# A nanobody against CheC from Simiduia

A valine sits on a helix of the chemotaxis protein CheC from Simiduia, a small hydrophobic foothold flanked by glutamates. Our binder is a nanobody modelled over this site. Every structure here is computed, as is every judgment of whether a change strengthens or weakens binding; nothing is measured.

Target: MSYPLPFSETHRDCLQEVANVAMGAAAESLADYVGGFVELPIPVIRYLAPNQLYEGLIEQHGECQVSAGVQAFAGENGAAYAMVVVSDESLLALAKARQLTLDDLEVEQNLVRALTATITETCLTMMAELSGREFTFEPLFIAGMHEPLANLHLDDLVSLDFVTSVEICYTLENSPFACDLLLLFPETLNQPLLDLLDQILAQ

Starting nanobody: DVQLQASGGGSVQAGGSLRLSCVASQNIFSVSADGWYRQVPGSQRERVALIFRARTQYAGSVEGRFTISRDNAKNSIYLQMNNLKPEDSAVYYCRAVNRGSYWGQGTQVTVSS

Predicted complex (target, then binder):
Amino acid sequence: MSYPLPFSETHRDCLQEVANVAMGAAAESLADYVGGFVELPIPVIRYLAPNQLYEGLIEQHGECQVSAGVQAFAGENGAAYAMVVVSDESLLALAKARQLTLDDLEVEQNLVRALTATITETCLTMMAELSGREFTFEPLFIAGMHEPLANLHLDDLVSLDFVTSVEICYTLENSPFACDLLLLFPETLNQPLLDLLDQILAQ
Amino acid sequence: DVQLQASGGGSVQAGGSLRLSCVASQNIFSVSADGWYRQVPGSQRERVALIFRARTQYAGSVEGRFTISRDNAKNSIYLQMNNLKPEDSAVYYCRAVNRGSYWGQGTQVTVSS
Repeated sequence: MSYPLPFSETHRDCLQEVANVAMGAAAESLADYVGGFVELPIPVIRYLAPNQLYEGLIEQHGECQVSAGVQAFAGENGAAYAMVVVSDESLLALAKARQLTLDDLEVEQNLVRALTATITETCLTMMAELSGREFTFEPLFIAGMHEPLANLHLDDLVSLDFVTSVEICYTLENSPFACDLLLLFPETLNQPLLDLLDQILAQ
Repeated sequence: DVQLQASGGGSVQAGGSLRLSCVASQNIFSVSADGWYRQVPGSQRERVALIFRARTQYAGSVEGRFTISRDNAKNSIYLQMNNLKPEDSAVYYCRAVNRGSYWGQGTQVTVSS
């Protein structure tokens, strides 16, 4: 269960439109990278308390071990995070699609970095273009490899604040591959996000 | 299932004008980010114009000369290209992005000196 968004219905709808476009563009980049057809889900927007960050991912991944890459991006008023989460089964499926053998941890880490970069670069570039903003990007980092979800320490990313999350699960037709993209906007970014949405709506 | 059909290319002399059209098989442009891209052989596609809701953006090389517009009643977007230069010669593609990405087949624009 999520909390009511701190946004008007009009702002929520605008954010949904931006997410649809940005995450749809990222789906195309993912499809090109894996050489398959990515199904076109609808992104989900939620307002989550700190203790709820894992609940959605647990519902999707159960108790499976996951690997995660993180791209921090910043505007004028602080950082938000784009996180890509992939199960061990999906990482293996991706390796097969890329004709790679997962024979050491460095190969696996590089695959997770490449997957994360492929998705986040397109998604965040499109968001910047739609909003007329520029983002700065921190170096991409691995939040965890082959770990239970709780070991990703997501609460460290958002400083125990409420979070606006924008989430999508990409799946491939005829493949066990799936991965999640989460955009996490800490509560300190609520007003900057509203200002961005107001700028889009003023047109 | 959405198909985009680009048209309106051709040959013109430098300083001339062309208007490109892109027609969608379904009403998609009202909810998408739409654009025009161009490509010369051996290069990557370059976005020249984008429209999202009422916002427009242009590449610096075409700003002031090109105008993107949308007519939802006709399921169409357009690119008005004025004061054309030889470096504008390329294949022009339209694109619509919503929950996926759709591309037109392209239309050739050739600008001679």

Numbering runs sequentially along each chain, without an antibody scheme. The valine is CheC's V21, covered by the binder's A33 and V97. Binder arginines R53, R95 and R47 pair with CheC's E17, E28 and E129, respectively. Mutations are always in the binder, and each variant is built on the current lead, initially the starting design.

## The CDR2 and CDR3 contacts

The first variant combines F52Q, R53Y and N98H. In CDR2, F52 rests on CheC's V18, L130 and I200, and R53 pairs with its E17; in CDR3, N98 grazes its N20, V21 and G24. With these in place, the binder is predicted to fall far below the current lead. No reliable pose emerges, so explanations are tentative, but losing both a hydrophobic contact and a charge pair could be costly.

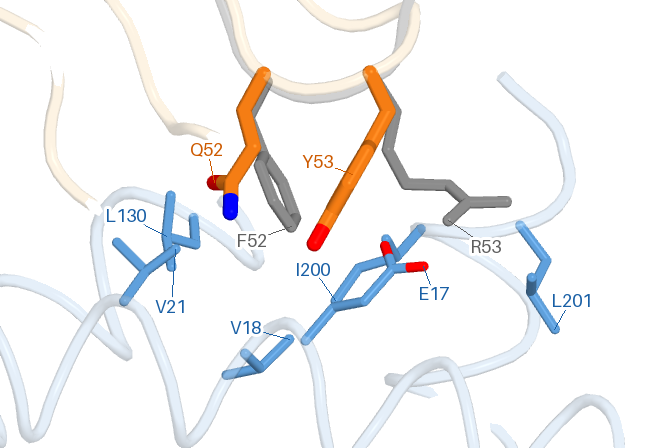
F52Q and R53Y, overlaid on the earlier pose near target E17, V18, L130 and I200, with old side chains gray, new ones orange and target residues blue. Here and below, any dashes link polar atoms that lie close in one sampled model; the text goes by what most predictions agree on, which may be fewer bonds.

Next come R99K and Y102I in CDR3, where R99 lies against CheC's N20 and I42, and Y102 brushes its L40. The predicted effect on binding is negative, and the binding mode is uncertain. Lysine keeps the charge, so arginine's shape may matter, or the tyrosine may support the loop.

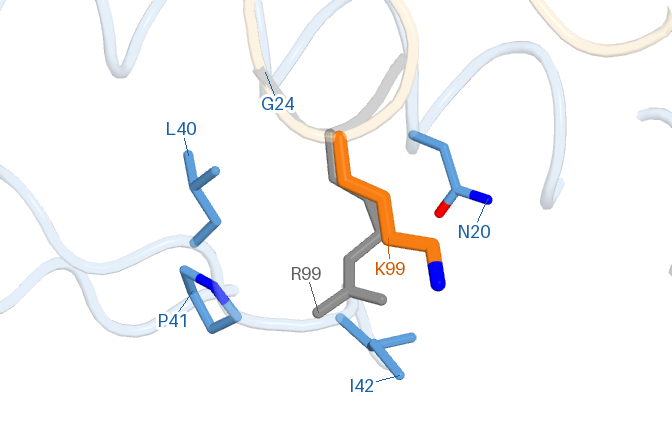
R99K beside target N20, L40 and I42.

L50F, F52Y and V97S alter a light touch on CheC's E129 and L130, the F52 contact, and the cover over its V21 and A25. This variant is classed as strongly affinity-reducing in the prediction, with no dependable pose. Two hydroxyls introduced against nonpolar surface may be responsible.

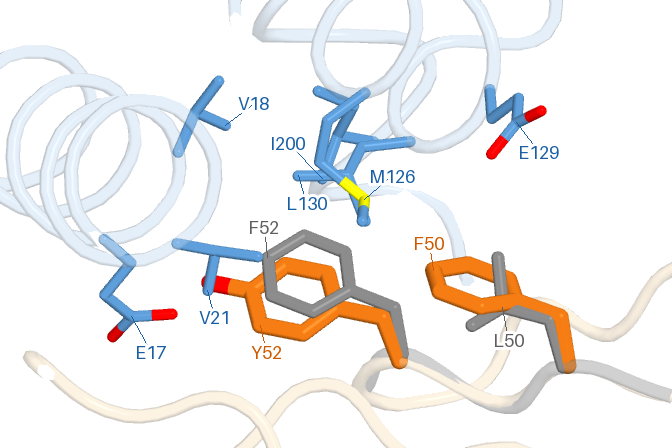
F52Y and L50F, overlaid on the earlier pose near target V18, E129 and L130.

We then try R53F, N98Q and R99Y, replacing the arginines that meet CheC's E17 and N20, along with the lightly engaged N98. Binding drops, per the model, which cannot place the binder convincingly. Aromatic rings presumably make poor substitutes for positive charge on this acidic face.

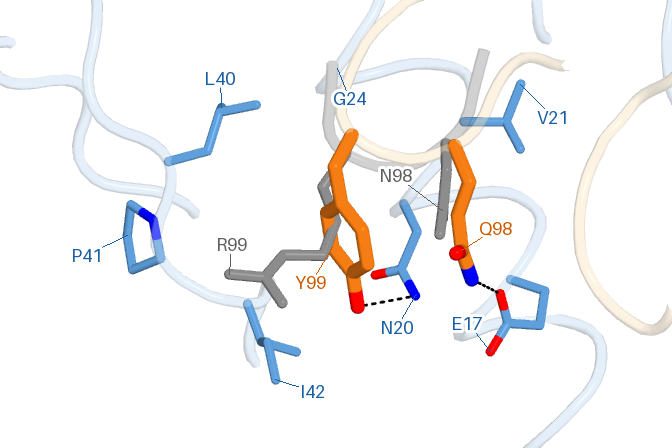
R99Y and N98Q near target N20, V21 and I42.

R55F changes a CDR2 residue lying against CheC's Q203, while N98S and R99S shorten two side chains near its N20. Incorporating them is expected to reduce affinity. The pose is unresolved, though serine probably cannot reach the surface R99 covers.

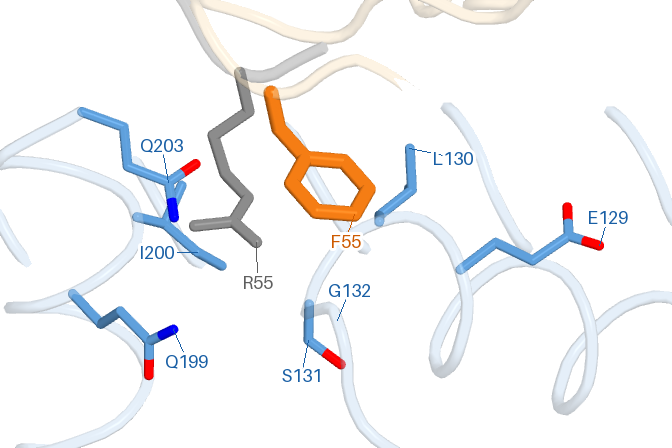
R55F near target L130, I200 and Q203.

R53A, N98D and Y102R replace the partner of CheC's E17 and two residues with only glancing contacts. The modelled binder appears to underperform the current lead badly and finds no clear pose. Deleting a salt bridge while adding an aspartate near an acidic target may explain this.

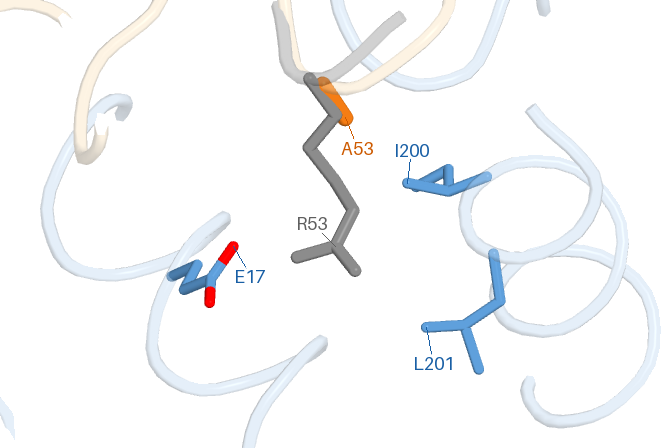
R53A, overlaid on the earlier pose near target E17 and I200.

A54L, R99Y and S101Y involve contacts with CheC's Q203, its N20 and I42, and its E28, which accepts a hydrogen bond from S101. The computed effect is strongly negative. No trustworthy pose results; bulky replacements for two small residues may crowd the interface.

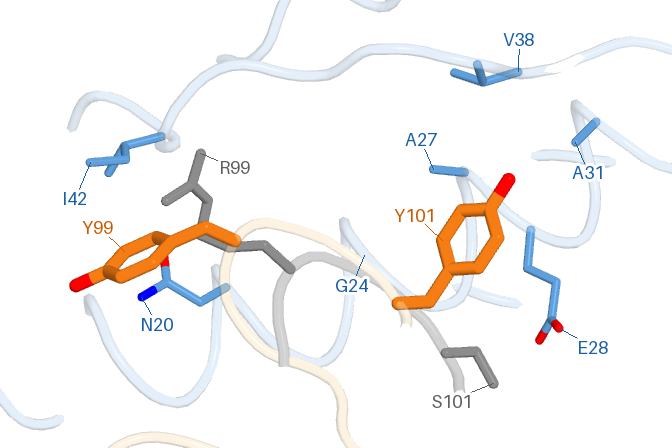
R99Y and S101Y near target N20, E28 and I42.

## Around the central valine

Q57R replaces a CDR2 glutamine hydrogen-bonded to the backbone of CheC's E129, and V97I enlarges the residue over its V21 and A25. The pair is predicted to be affinity-enhancing and becomes the current lead. I97 keeps the same partners, R57 only skims CheC's A128, E129 and G132, and F52 loses the target's I200. These contacts do not explain the gain, although fuller packing or added positive charge might.

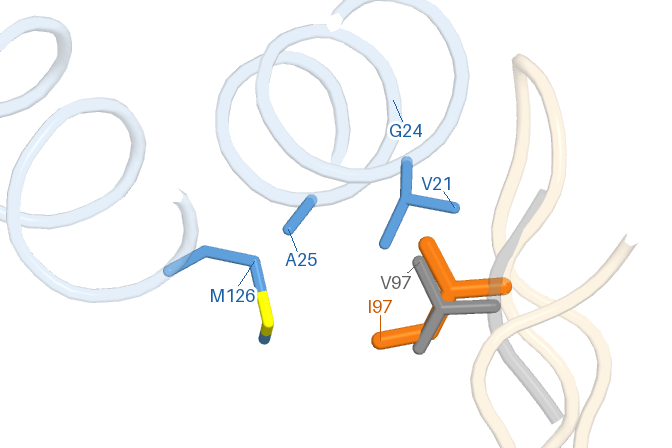
V97I against target V21, A25 and M126.

Next we try F29L, at a CDR1 position with no lasting target contact, and N98T, where asparagine now just reaches CheC's N20. Predicted binding rises, and both mutations carry forward. L29 stays off the target, while T98 brushes its N20, V21 and G24. With so little new contact, an effect on loop shape is one possibility.

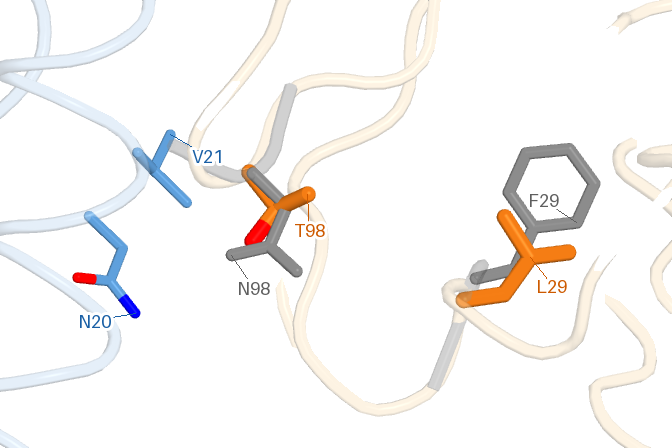
N98T and F29L, with target N20 and V21.

A33V, F52Q and R53W change residues that meet CheC's V21, its V18 and L130, and its E17, respectively. Incorporating them is predicted to reduce affinity sharply, and the pose becomes unreliable. As in the first variant, the CDR2 phenylalanine and salt bridge vanish together, so we cannot judge A33V alone.

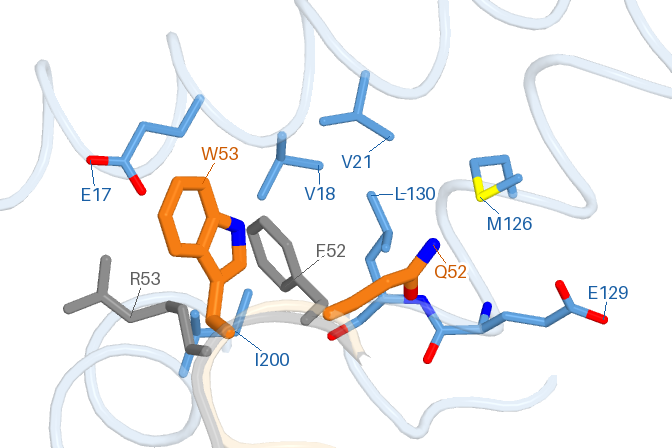
F52Q and R53W, overlaid on the earlier pose near target E17, V18 and L130.

I97M and R99Y alter the cover over CheC's V21 and A25 and the contact with its N20 and I42. With both in place, the binder is computed to trail the current lead by a wide margin. M97 moves to CheC's M126, Y99 only grazes its N20 and L40, and the binder's W103 loses its hydrogen bond to the target's E28. This suggests that CDR3 no longer seats properly on the helix.

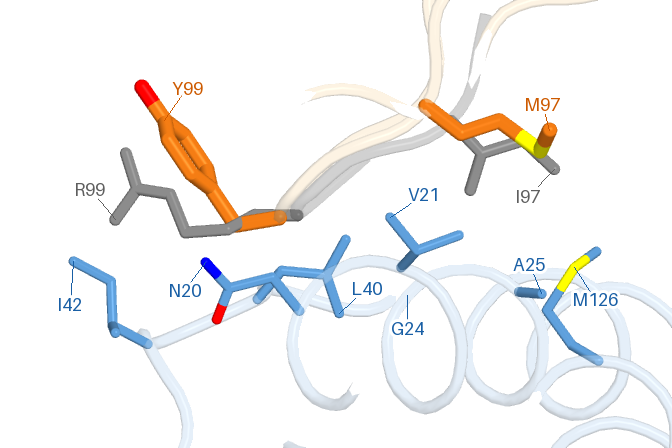
R99Y and I97M near target N20, V21, A25 and M126.

R53N and R55N replace the partner of CheC's E17 and an arginine now lying along its S131, G132 and Q203. The predicted effect is strongly negative, with no convincing pose. Asparagine is short and neutral, and likely supplies neither the charge pair nor much packing.

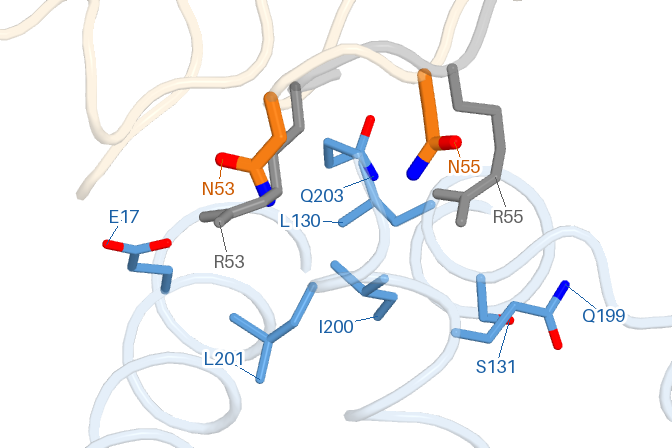
R55N and R53N near target E17, S131 and Q203.

L29F and I97V restore starting residues, one off the interface and one over CheC's V21 and A25, while T98S trims a lightly touching threonine. The model classes this variant as affinity-reducing. F29 stays clear of the target, V97 keeps the same partners, and S98 forms a backbone-to-backbone hydrogen bond with CheC's V21. The contacts do not account for the loss, but it fits a benefit from at least one earlier mutation at these positions.

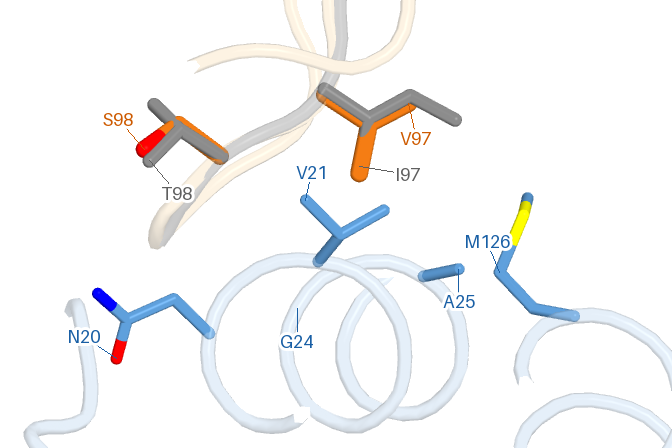
I97V and T98S near target N20, V21 and A25.

## The edges of the site

We next try R55I, T56I and G100R. R55 lies along CheC's S131, G132 and Q203, T56 has no steady partner, and G100 grazes the target's L40. Binding rises, per the model, and this variant becomes the current lead. I55 nestles against CheC's L130, S131, Q199 and I200, while I56 makes no lasting contact. R100 covers the target's F37 and L40 and hydrogen-bonds to its V38 backbone. F52 also picks up CheC's E17 and I200, and A54 its A202. Extra packing at both edges plausibly helps, though no mutation can be credited alone.

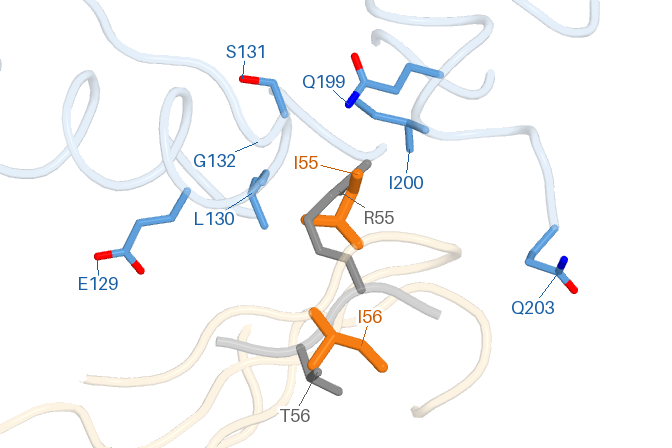
R55I and T56I near target L130, S131, Q199 and I200.

A54T, I97P and R100Y change the residues on CheC's A202, on its V21, A25 and M126, and on its loop from F37 to L40. The resulting binder is predicted to fall far short of the current lead and has no dependable pose. Proline may distort CDR3, and tyrosine may not reproduce arginine's hydrogen bond.

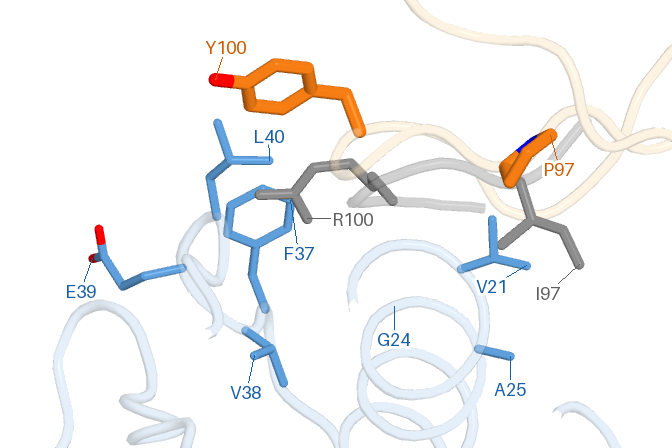
I97P and R100Y, overlaid on the earlier pose near target V21, A25, F37 and L40.

R53K swaps the arginine that pairs with CheC's E17 and touches its I200. R57F replaces one that now hydrogen-bonds to the target's backbone at A128 and E129. The predicted effect is negative. K53 keeps the salt bridge and adds CheC's C14, but F57 only skims the target's E129, and R100 loses its hold on CheC's F37 and V38. The missing backbone hydrogen bonds are a plausible cause.

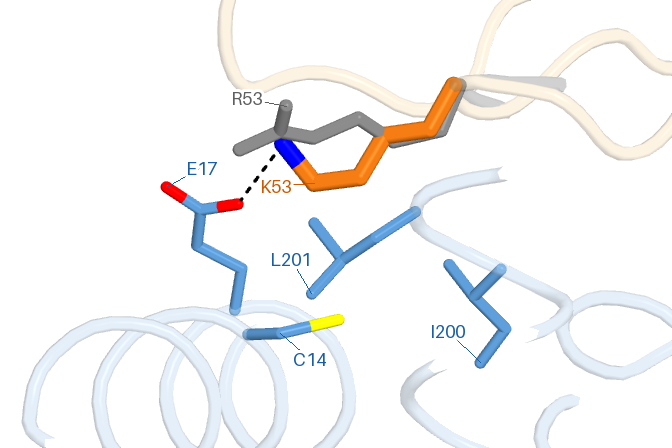
R53K beside target C14, E17 and I200.

## The whole interface

The best design carries F29L, R55I, T56I, Q57R, V97I, N98T and G100R. It is predicted to bind far better than the start, with moderate confidence in the modelled interface.

Final nanobody: DVQLQASGGGSVQAGGSLRLSCVASQNILSVSADGWYRQVPGSQRERVALIFRAIIRYAGSVEGRFTISRDNAKNSIYLQMNNLKPEDSAVYYCRAITRRSYWGQGTQVTVSS

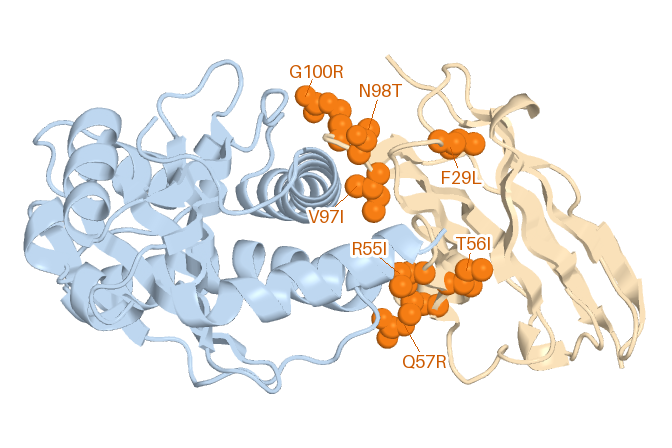
The final complex, with the target pale blue, the binder pale orange and side chains that differ from the start as orange spheres.

The predictions favor a nonpolar core: the binder's A33 and I97 over CheC's V21, and its F52 and I55 against the patch around the target's L130 and I200. Around that core they favor binder arginines at 53, 95 and 47, facing CheC's E17, E28 and E129, with S101 and W103 also hydrogen-bonding to E28. Further arginines at 57 and 100 reach the target's backbone, and one at 99 lies against its N20.

They disfavor polar replacements at binder positions 52 and 97, methionine or proline at 97, loss of charge at 53, replacement of R99, and bulk at 101. Since every variant combines mutations, these are patterns across designs, and no single position's contribution is established.